Student: How does a binder grip a site where greasy side chains lie among acidic ones and stretches of loop backbone? The target is the molybdopterin synthase sulfur carrier subunit from Bacillaceae, and its partner is a 69-residue minibinder.

Target sequence: MINVLLFAHLQEEAGQDRLEIDEEGMRVDEFKQMLEDRYKFTQLDQVMVAINEEFAFNNDLINSGDTVALIPPVSGG

Starting binder: SPEKAAEIARLSGLLYGKVNEILRLKEELMELVERAGGRKPNTTDVVRKGLALLEQAMAIHAEIRRVAQ

Predicted starting complex, target first:
Amino acid sequence: MINVLLFAHLQEEAGQDRLEIDEEGMRVDEFKQMLEDRYKFTQLDQVMVAINEEFAFNNDLINSGDTVALIPPVSGG
Amino acid sequence: SPEKAAEIARLSGLLYGKVNEILRLKEELMELVERAGGRKPNTTDVVRKGLALLEQAMAIHAEIRRVAQ
């Protein structure tokens, strides 16, 4: 189970402040694509990802038990 | 009402301060990543602070909406 923390407009798009995803061994870029397909999020390529409070690159792996924060761009940036 | 407008202005000032802190942390984070040159830098402190500030900013924004209703 991957715990996804949602912030700002992503909370409104999902209708909740977090998601629980039953996946493992998925790259950050694949995870973003899956979320766009499953939850109708858009432009997650503009979203910064942190795994367990550490900045994550697109090719980093997300595993079961991880907490993944989706951090959209702040106004003006 | 003038009282609501004053409270919204005060809260907006607080929100602006939090947003500026978040932007400075984002700059610090990107510098850490760039200097690492493909290695994995230690970003935990910066990310943790940024997430806490983001939660605070969202709470202030929600309060502005409550006052404006």

Tutor: It has to cover nonpolar surface without stranding polar groups away from water. Every structure and binding outcome here comes from computation, not experiment.

Student: With that binder as the baseline, what does the swap p.Val47Trp in helix 2 do?

Tutor: The modelled interaction gets much weaker. Binder Val47 rests against target Glu53, Glu54 and Phe55, whereas the variant has no reliable placement. Tryptophan is probably too bulky here.

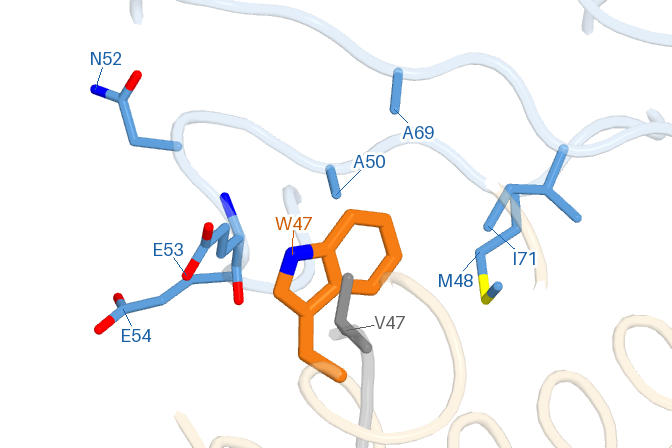
Binder swap p.Val47Trp, with the old side chain gray, the new one orange and target residues, including Glu53 and Glu54, blue. These views use one predicted model apiece and draw its polar contacts as dashes; a bond that most other predictions lack is treated as absent in the text.

Student: And p.Leu54Ile, further along that helix?

Tutor: It weakens the modelled interaction. Binder Leu54 lies against target Phe7, and with isoleucine the docking is uncertain. The two are equally large, so branching near the backbone may fit poorly.

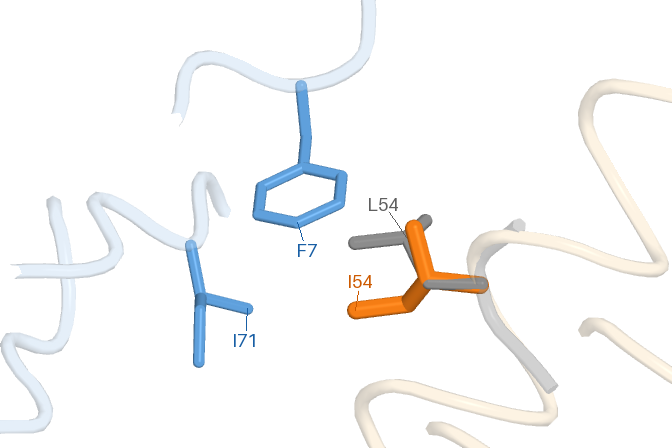
Binder swap p.Leu54Ile beside target Phe7 and Ile71.

Student: What about p.Leu54Phe?

Tutor: Predicted binding is weaker again. A ring could in principle stack with target Phe7, but no dependable arrangement emerges. Leucine's shape seems to matter beyond its greasiness.

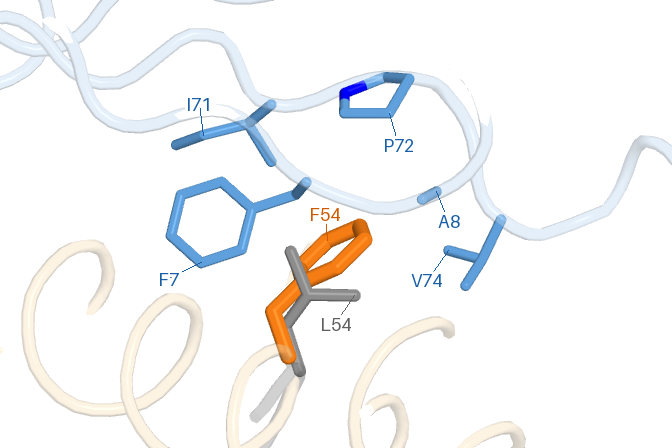
Binder swap p.Leu54Phe with target Phe7, Ile71 and Pro72.

Student: Suppose p.Lys40Tyr comes with p.Leu54Lys.

Tutor: The modelled interaction becomes far weaker, with no trustworthy pose. The binder's loop gives up the charge that pairs Lys40 with target Asp60, while a charge replaces the leucine beside target Phe7. Either could be costly.

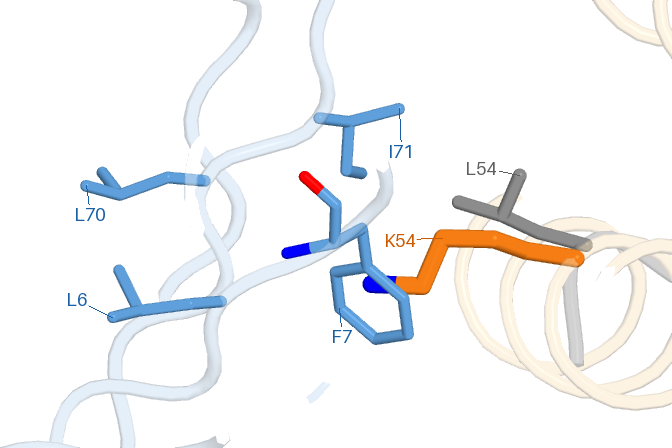
Binder swap p.Leu54Lys, overlaid on the baseline pose, near target Phe7 and Ile71.

Student: How do p.Ala36Met and p.Thr43Ser fare together?

Tutor: They make the modelled interaction weaker. Binder Ala36, in helix 1, has no steady contact, while loop residue Thr43 touches target Phe55 and hydrogen-bonds to its backbone. The variant's contacts are too uncertain to explain the loss.

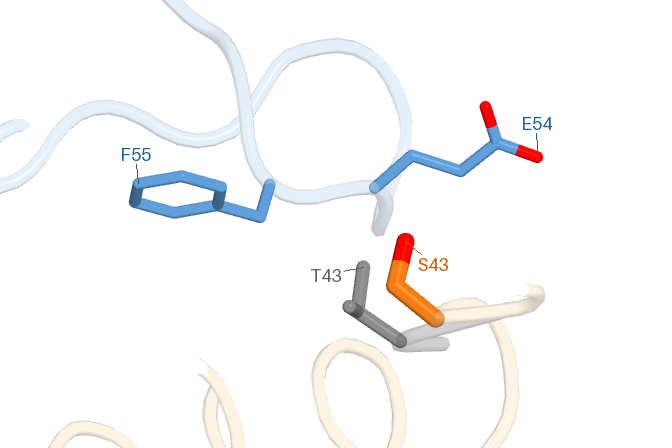
Binder swap p.Thr43Ser beside target Glu54 and Phe55.

Student: And p.Lys26Met with p.Arg65His?

Tutor: The computed interaction weakens, and the binder's position is unclear. In the baseline, its helix 1 Lys26 leans on target Met48, and its helix 2 Arg65 forms a salt bridge with target Glu12. Mostly neutral histidine would replace that charge poorly, though either swap may be responsible.

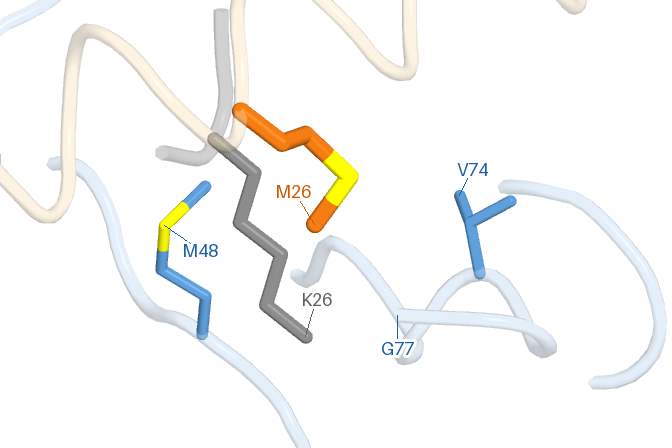
Binder swap p.Lys26Met with target Met48, Val74 and Gly77.

Student: What happens with p.Lys40Arg and p.Thr43His, both in the loop?

Tutor: A much weaker modelled interaction results, without a credible pose. Arginine keeps the charge that pairs with target Asp60, so histidine crowding target Phe55 is a plausible cause, but the pair cannot establish that.

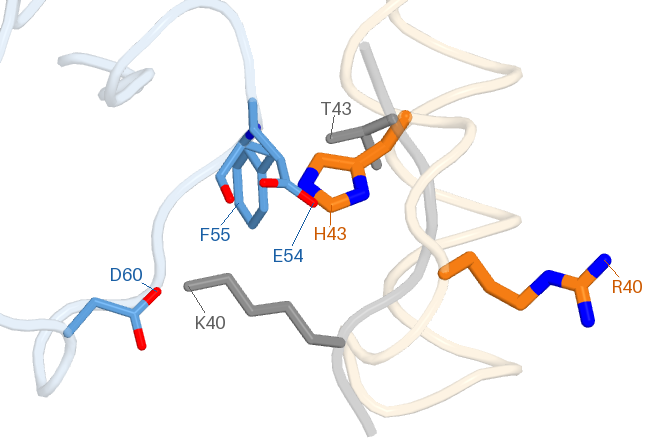
Binder swaps p.Lys40Arg and p.Thr43His, overlaid on the baseline pose, with target Glu54, Phe55 and Asp60.

Student: What does p.Leu23Asn do in helix 1?

Tutor: The modelled interaction gets stronger, and this variant becomes the baseline. Binder Leu23 sits against target Val74, while asparagine only grazes target Val74 and Ser75. A polar group may suit this spot, but the contacts alone don't explain the gain.

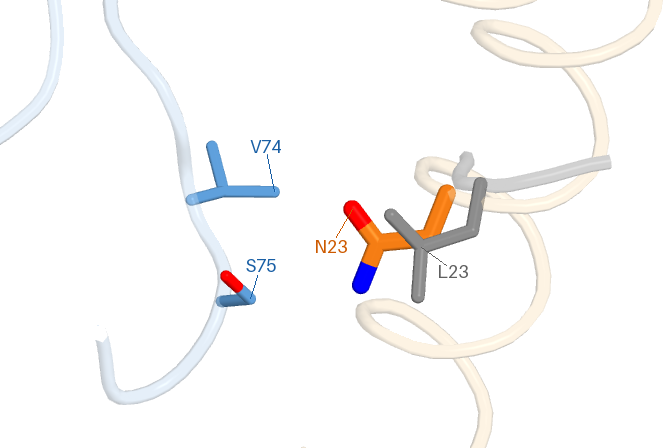
Binder swap p.Leu23Asn beside target Val74 and Ser75.

Student: How about adding p.Val19Phe and p.Arg48Thr?

Tutor: Predicted binding weakens sharply, leaving the docking unresolved. Binder Val19, in helix 1, meets target Val74, where phenylalanine may be too large. In helix 2, threonine cannot reproduce Arg48's salt bridge to target Glu53. Both could contribute.

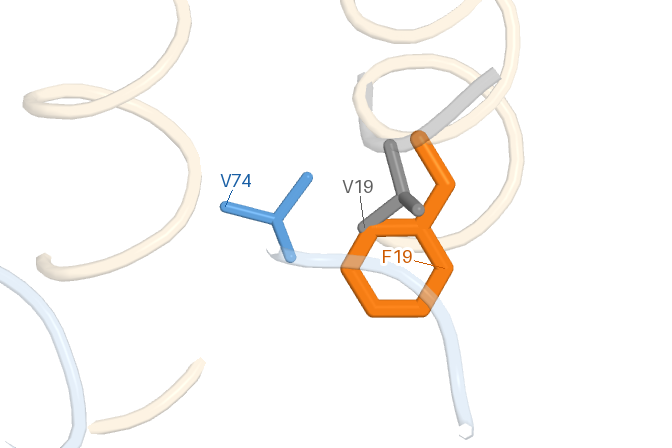
Binder swap p.Val19Phe, overlaid on the baseline pose, near target Val74.

Student: And p.Val33Trp with p.Thr44Lys?

Tutor: The modelled interaction is weaker. Binder Val33, in helix 1, touches target Phe55 and Phe57, but tryptophan keeps only Phe57, and binder Met30 also loses target Phe55. In helix 2, Lys44 rests on target Glu53, which threonine only brushes. Poorer coverage of Phe55 may outweigh that addition.

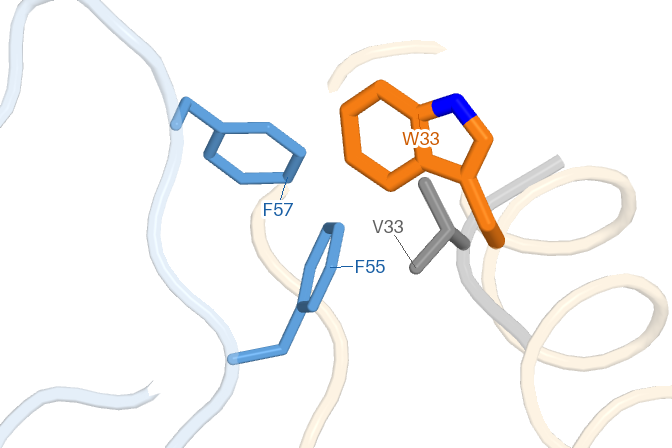
Binder swap p.Val33Trp with target Phe55 and Phe57.

Student: What comes of p.Lys26Ile plus p.Val47Leu?

Tutor: They greatly weaken the modelled interaction, and no pose is convincing. Isoleucine may lack lysine's reach toward target Met48, and leucine may overfill valine's space by target Glu53 to Phe55. The effects can't be separated.

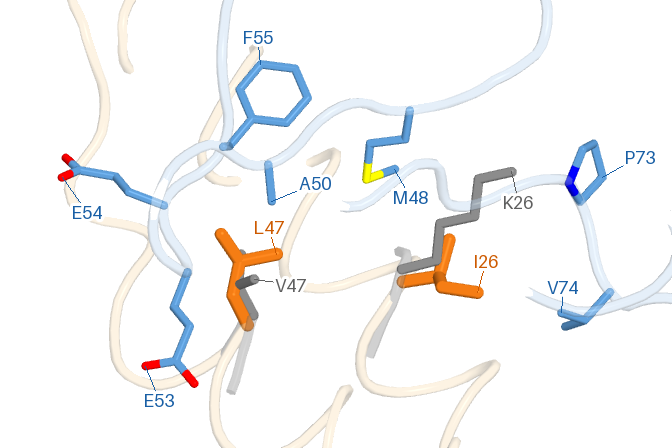
Binder swaps p.Lys26Ile and p.Val47Leu, overlaid on the baseline pose, with target Met48, Glu53 and Phe55.

Student: What about p.Met58Asp and p.His61Arg in helix 2?

Tutor: The modelled interaction gets much stronger, so both join the baseline. Binder Met58 touches target Phe7 and Gln11. Aspartate keeps the Phe7 contact and hydrogen-bonds to target Gln11 and the backbone of Ala8. Binder Arg61 bonds to the backbone of target Ser75, whereas histidine has no steady partner. Binder Val19 also gains target Ser75 and Gly76, and binder Leu54 gains target Ile71. The new hydrogen bonds may seat the helices more snugly, but neither swap can be credited alone.

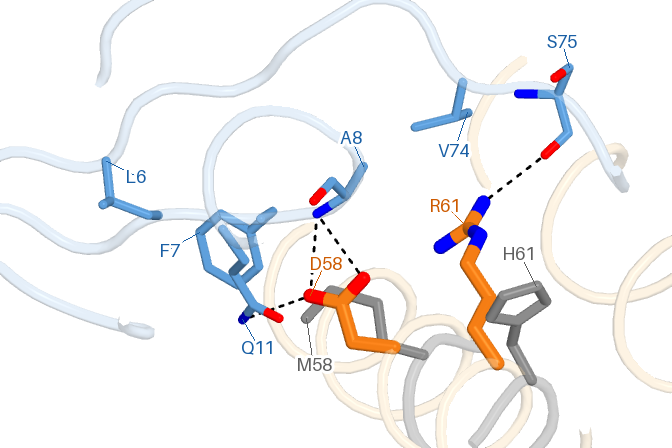
Binder swaps p.Met58Asp and p.His61Arg with target Phe7, Ala8, Gln11 and Ser75.

Student: From there, what do p.Leu54Phe and p.Asp58Leu do?

Tutor: The computed interaction turns far weaker, and its geometry is doubtful. Leucine's side chain cannot make aspartate's hydrogen bonds to target Ala8 and Gln11. Phenylalanine, unfavorable alone earlier, may also disturb the fit against target Phe7 and Ile71.

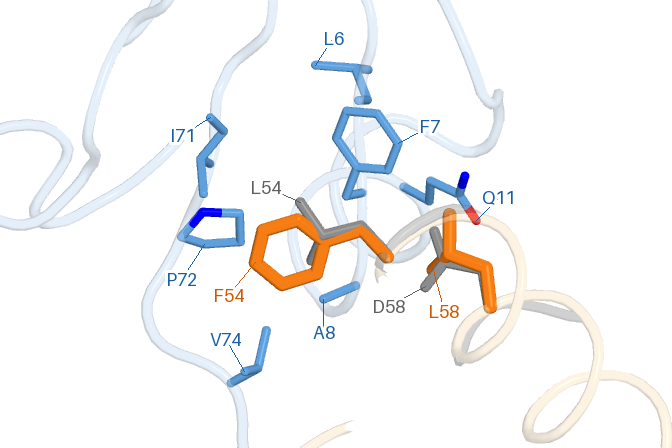
Binder swaps p.Leu54Phe and p.Asp58Leu, overlaid on the baseline pose, with target Phe7, Ala8, Gln11 and Ile71.

Student: And p.Tyr16Gln, in helix 1?

Tutor: The modelled interaction is essentially unchanged, so the baseline stays. Binder Tyr16 lies against target Gly76, which glutamine hardly reaches, suggesting that this contact adds little.

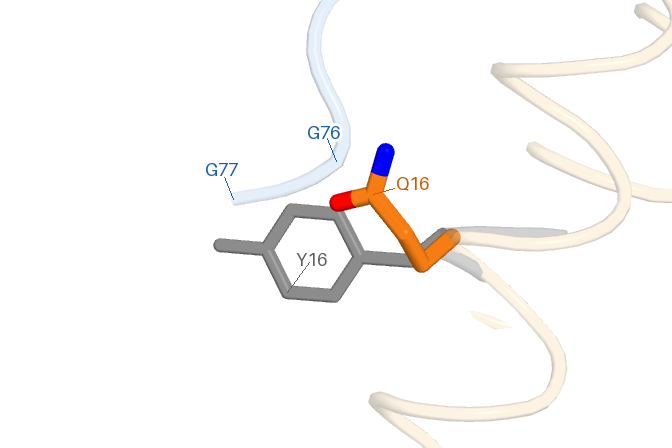
Binder swap p.Tyr16Gln beside target Gly76 and Gly77.

Student: What if p.Thr43Ser is paired with p.Gly50Ile?

Tutor: That strengthens the modelled interaction, and both swaps carry forward. In helix 2, binder Ile50 reaches target Ile71, while glycine has no steady contact. Binder Ser43 keeps the hydrogen bond to target Phe55's backbone but loses threonine's packing. Binder Asn23 and Lys40 gain bonds to the backbones of target Val74 and Phe55, respectively, and binder Lys26 meets target Ile71, although binder Arg61 loses its bond to target Ser75. Filling space beside Ile71 is a plausible explanation, but neither swap appears alone.

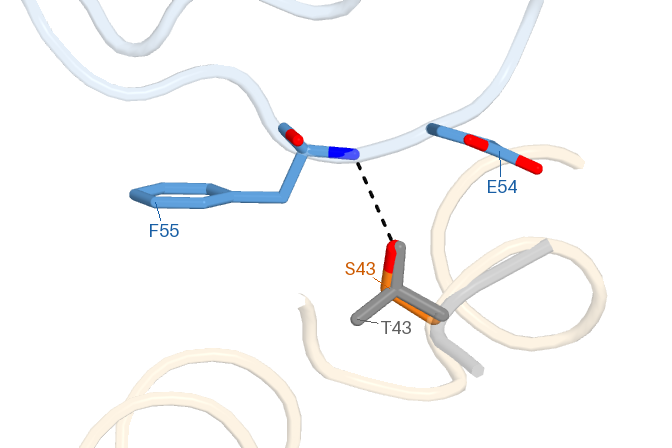
Binder swap p.Thr43Ser with target Glu54 and Phe55.

Student: How do p.Thr44Arg and p.Arg48Gln compare?

Tutor: Predicted binding holds about level, and neither is kept. Binder Thr44 only skims target Glu53 and Glu54, while arginine forms salt bridges with both and bonds to target Asn52's backbone. Binder Val47 also picks up target Glu54. However, binder Gln48 has a hydrogen bond to target Glu53 in place of a salt bridge, so the changes may offset each other.

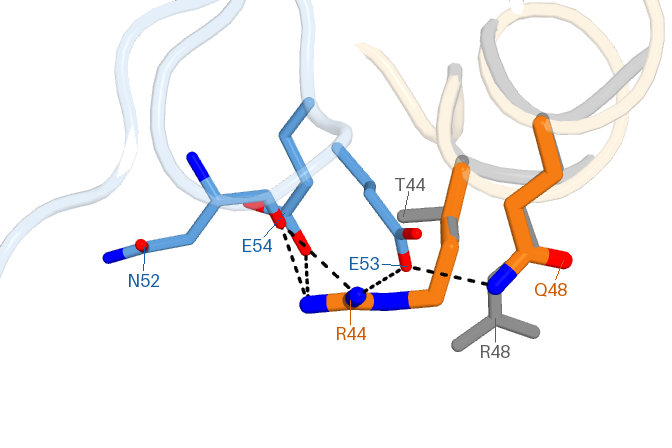
Binder swaps p.Thr44Arg and p.Arg48Gln with target Asn52, Glu53 and Glu54.

Student: And p.Arg39Asn, in the loop?

Tutor: The modelled interaction stays about the same, and the baseline stands. Either side chain only brushes target Phe57, so little seems to depend on it.

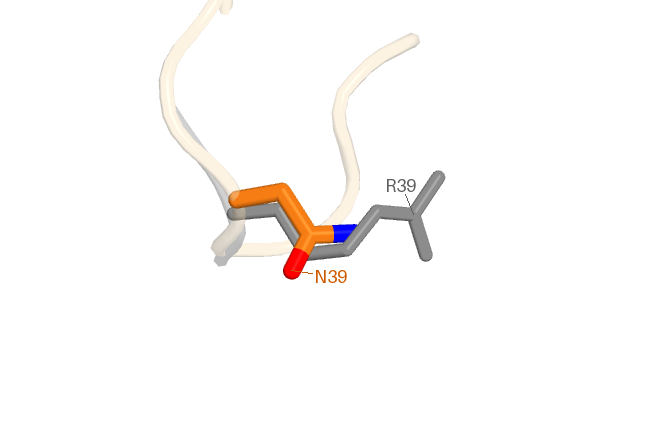
Binder swap p.Arg39Asn, with no target residue near enough to draw.

Student: Which design comes out best overall?

Tutor: The one carrying p.Leu23Asn, p.Thr43Ser, p.Gly50Ile, p.Met58Asp and p.His61Arg. Its modelled interaction is much stronger than the starting binder's, and its interface is confidently predicted.

Its sequence: SPEKAAEIARLSGLLYGKVNEINRLKEELMELVERAGGRKPNSTDVVRKILALLEQADAIRAEIRRVAQ

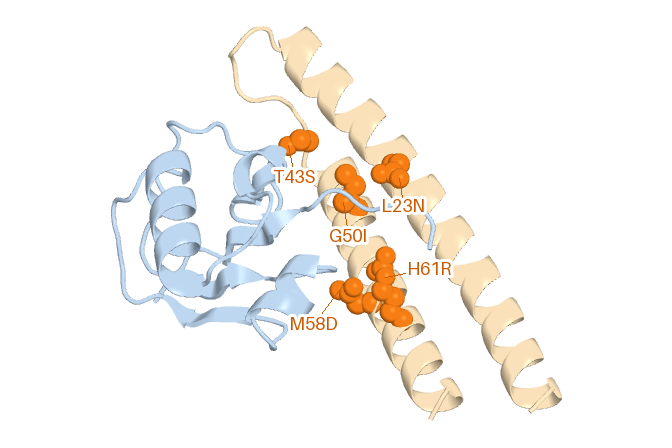
The whole final complex, with the target pale blue, the binder pale orange and side chains that differ from the start as orange spheres.

Student: So what does this target want from a binder?

Tutor: The predictions favor a closely fitted nonpolar center. Binder Ile50, Leu51 and Leu54 together cover target Phe7, Ala69 and Ile71. Binder Leu29, Met30, Val33 and the long chain of Lys26 cover target Met48, Phe55 and Phe57, while binder Val19 and Ile22 meet target Val74.

Around that center, they favor short polar side chains that bond to backbone, with binder Asn23, Ser43 and Asp58 reaching target Val74, Phe55 and Ala8, respectively. Positive charges at binder Lys40 and Arg48 pair with target Asp60 and Glu53.

They argue against tryptophan at binder position 47 and against reshaping Leu54. Less directly, since these come from paired swaps, they discourage large rings at binder positions 19, 33 and 43, and nonpolar replacements for binder Lys26 or Asp58.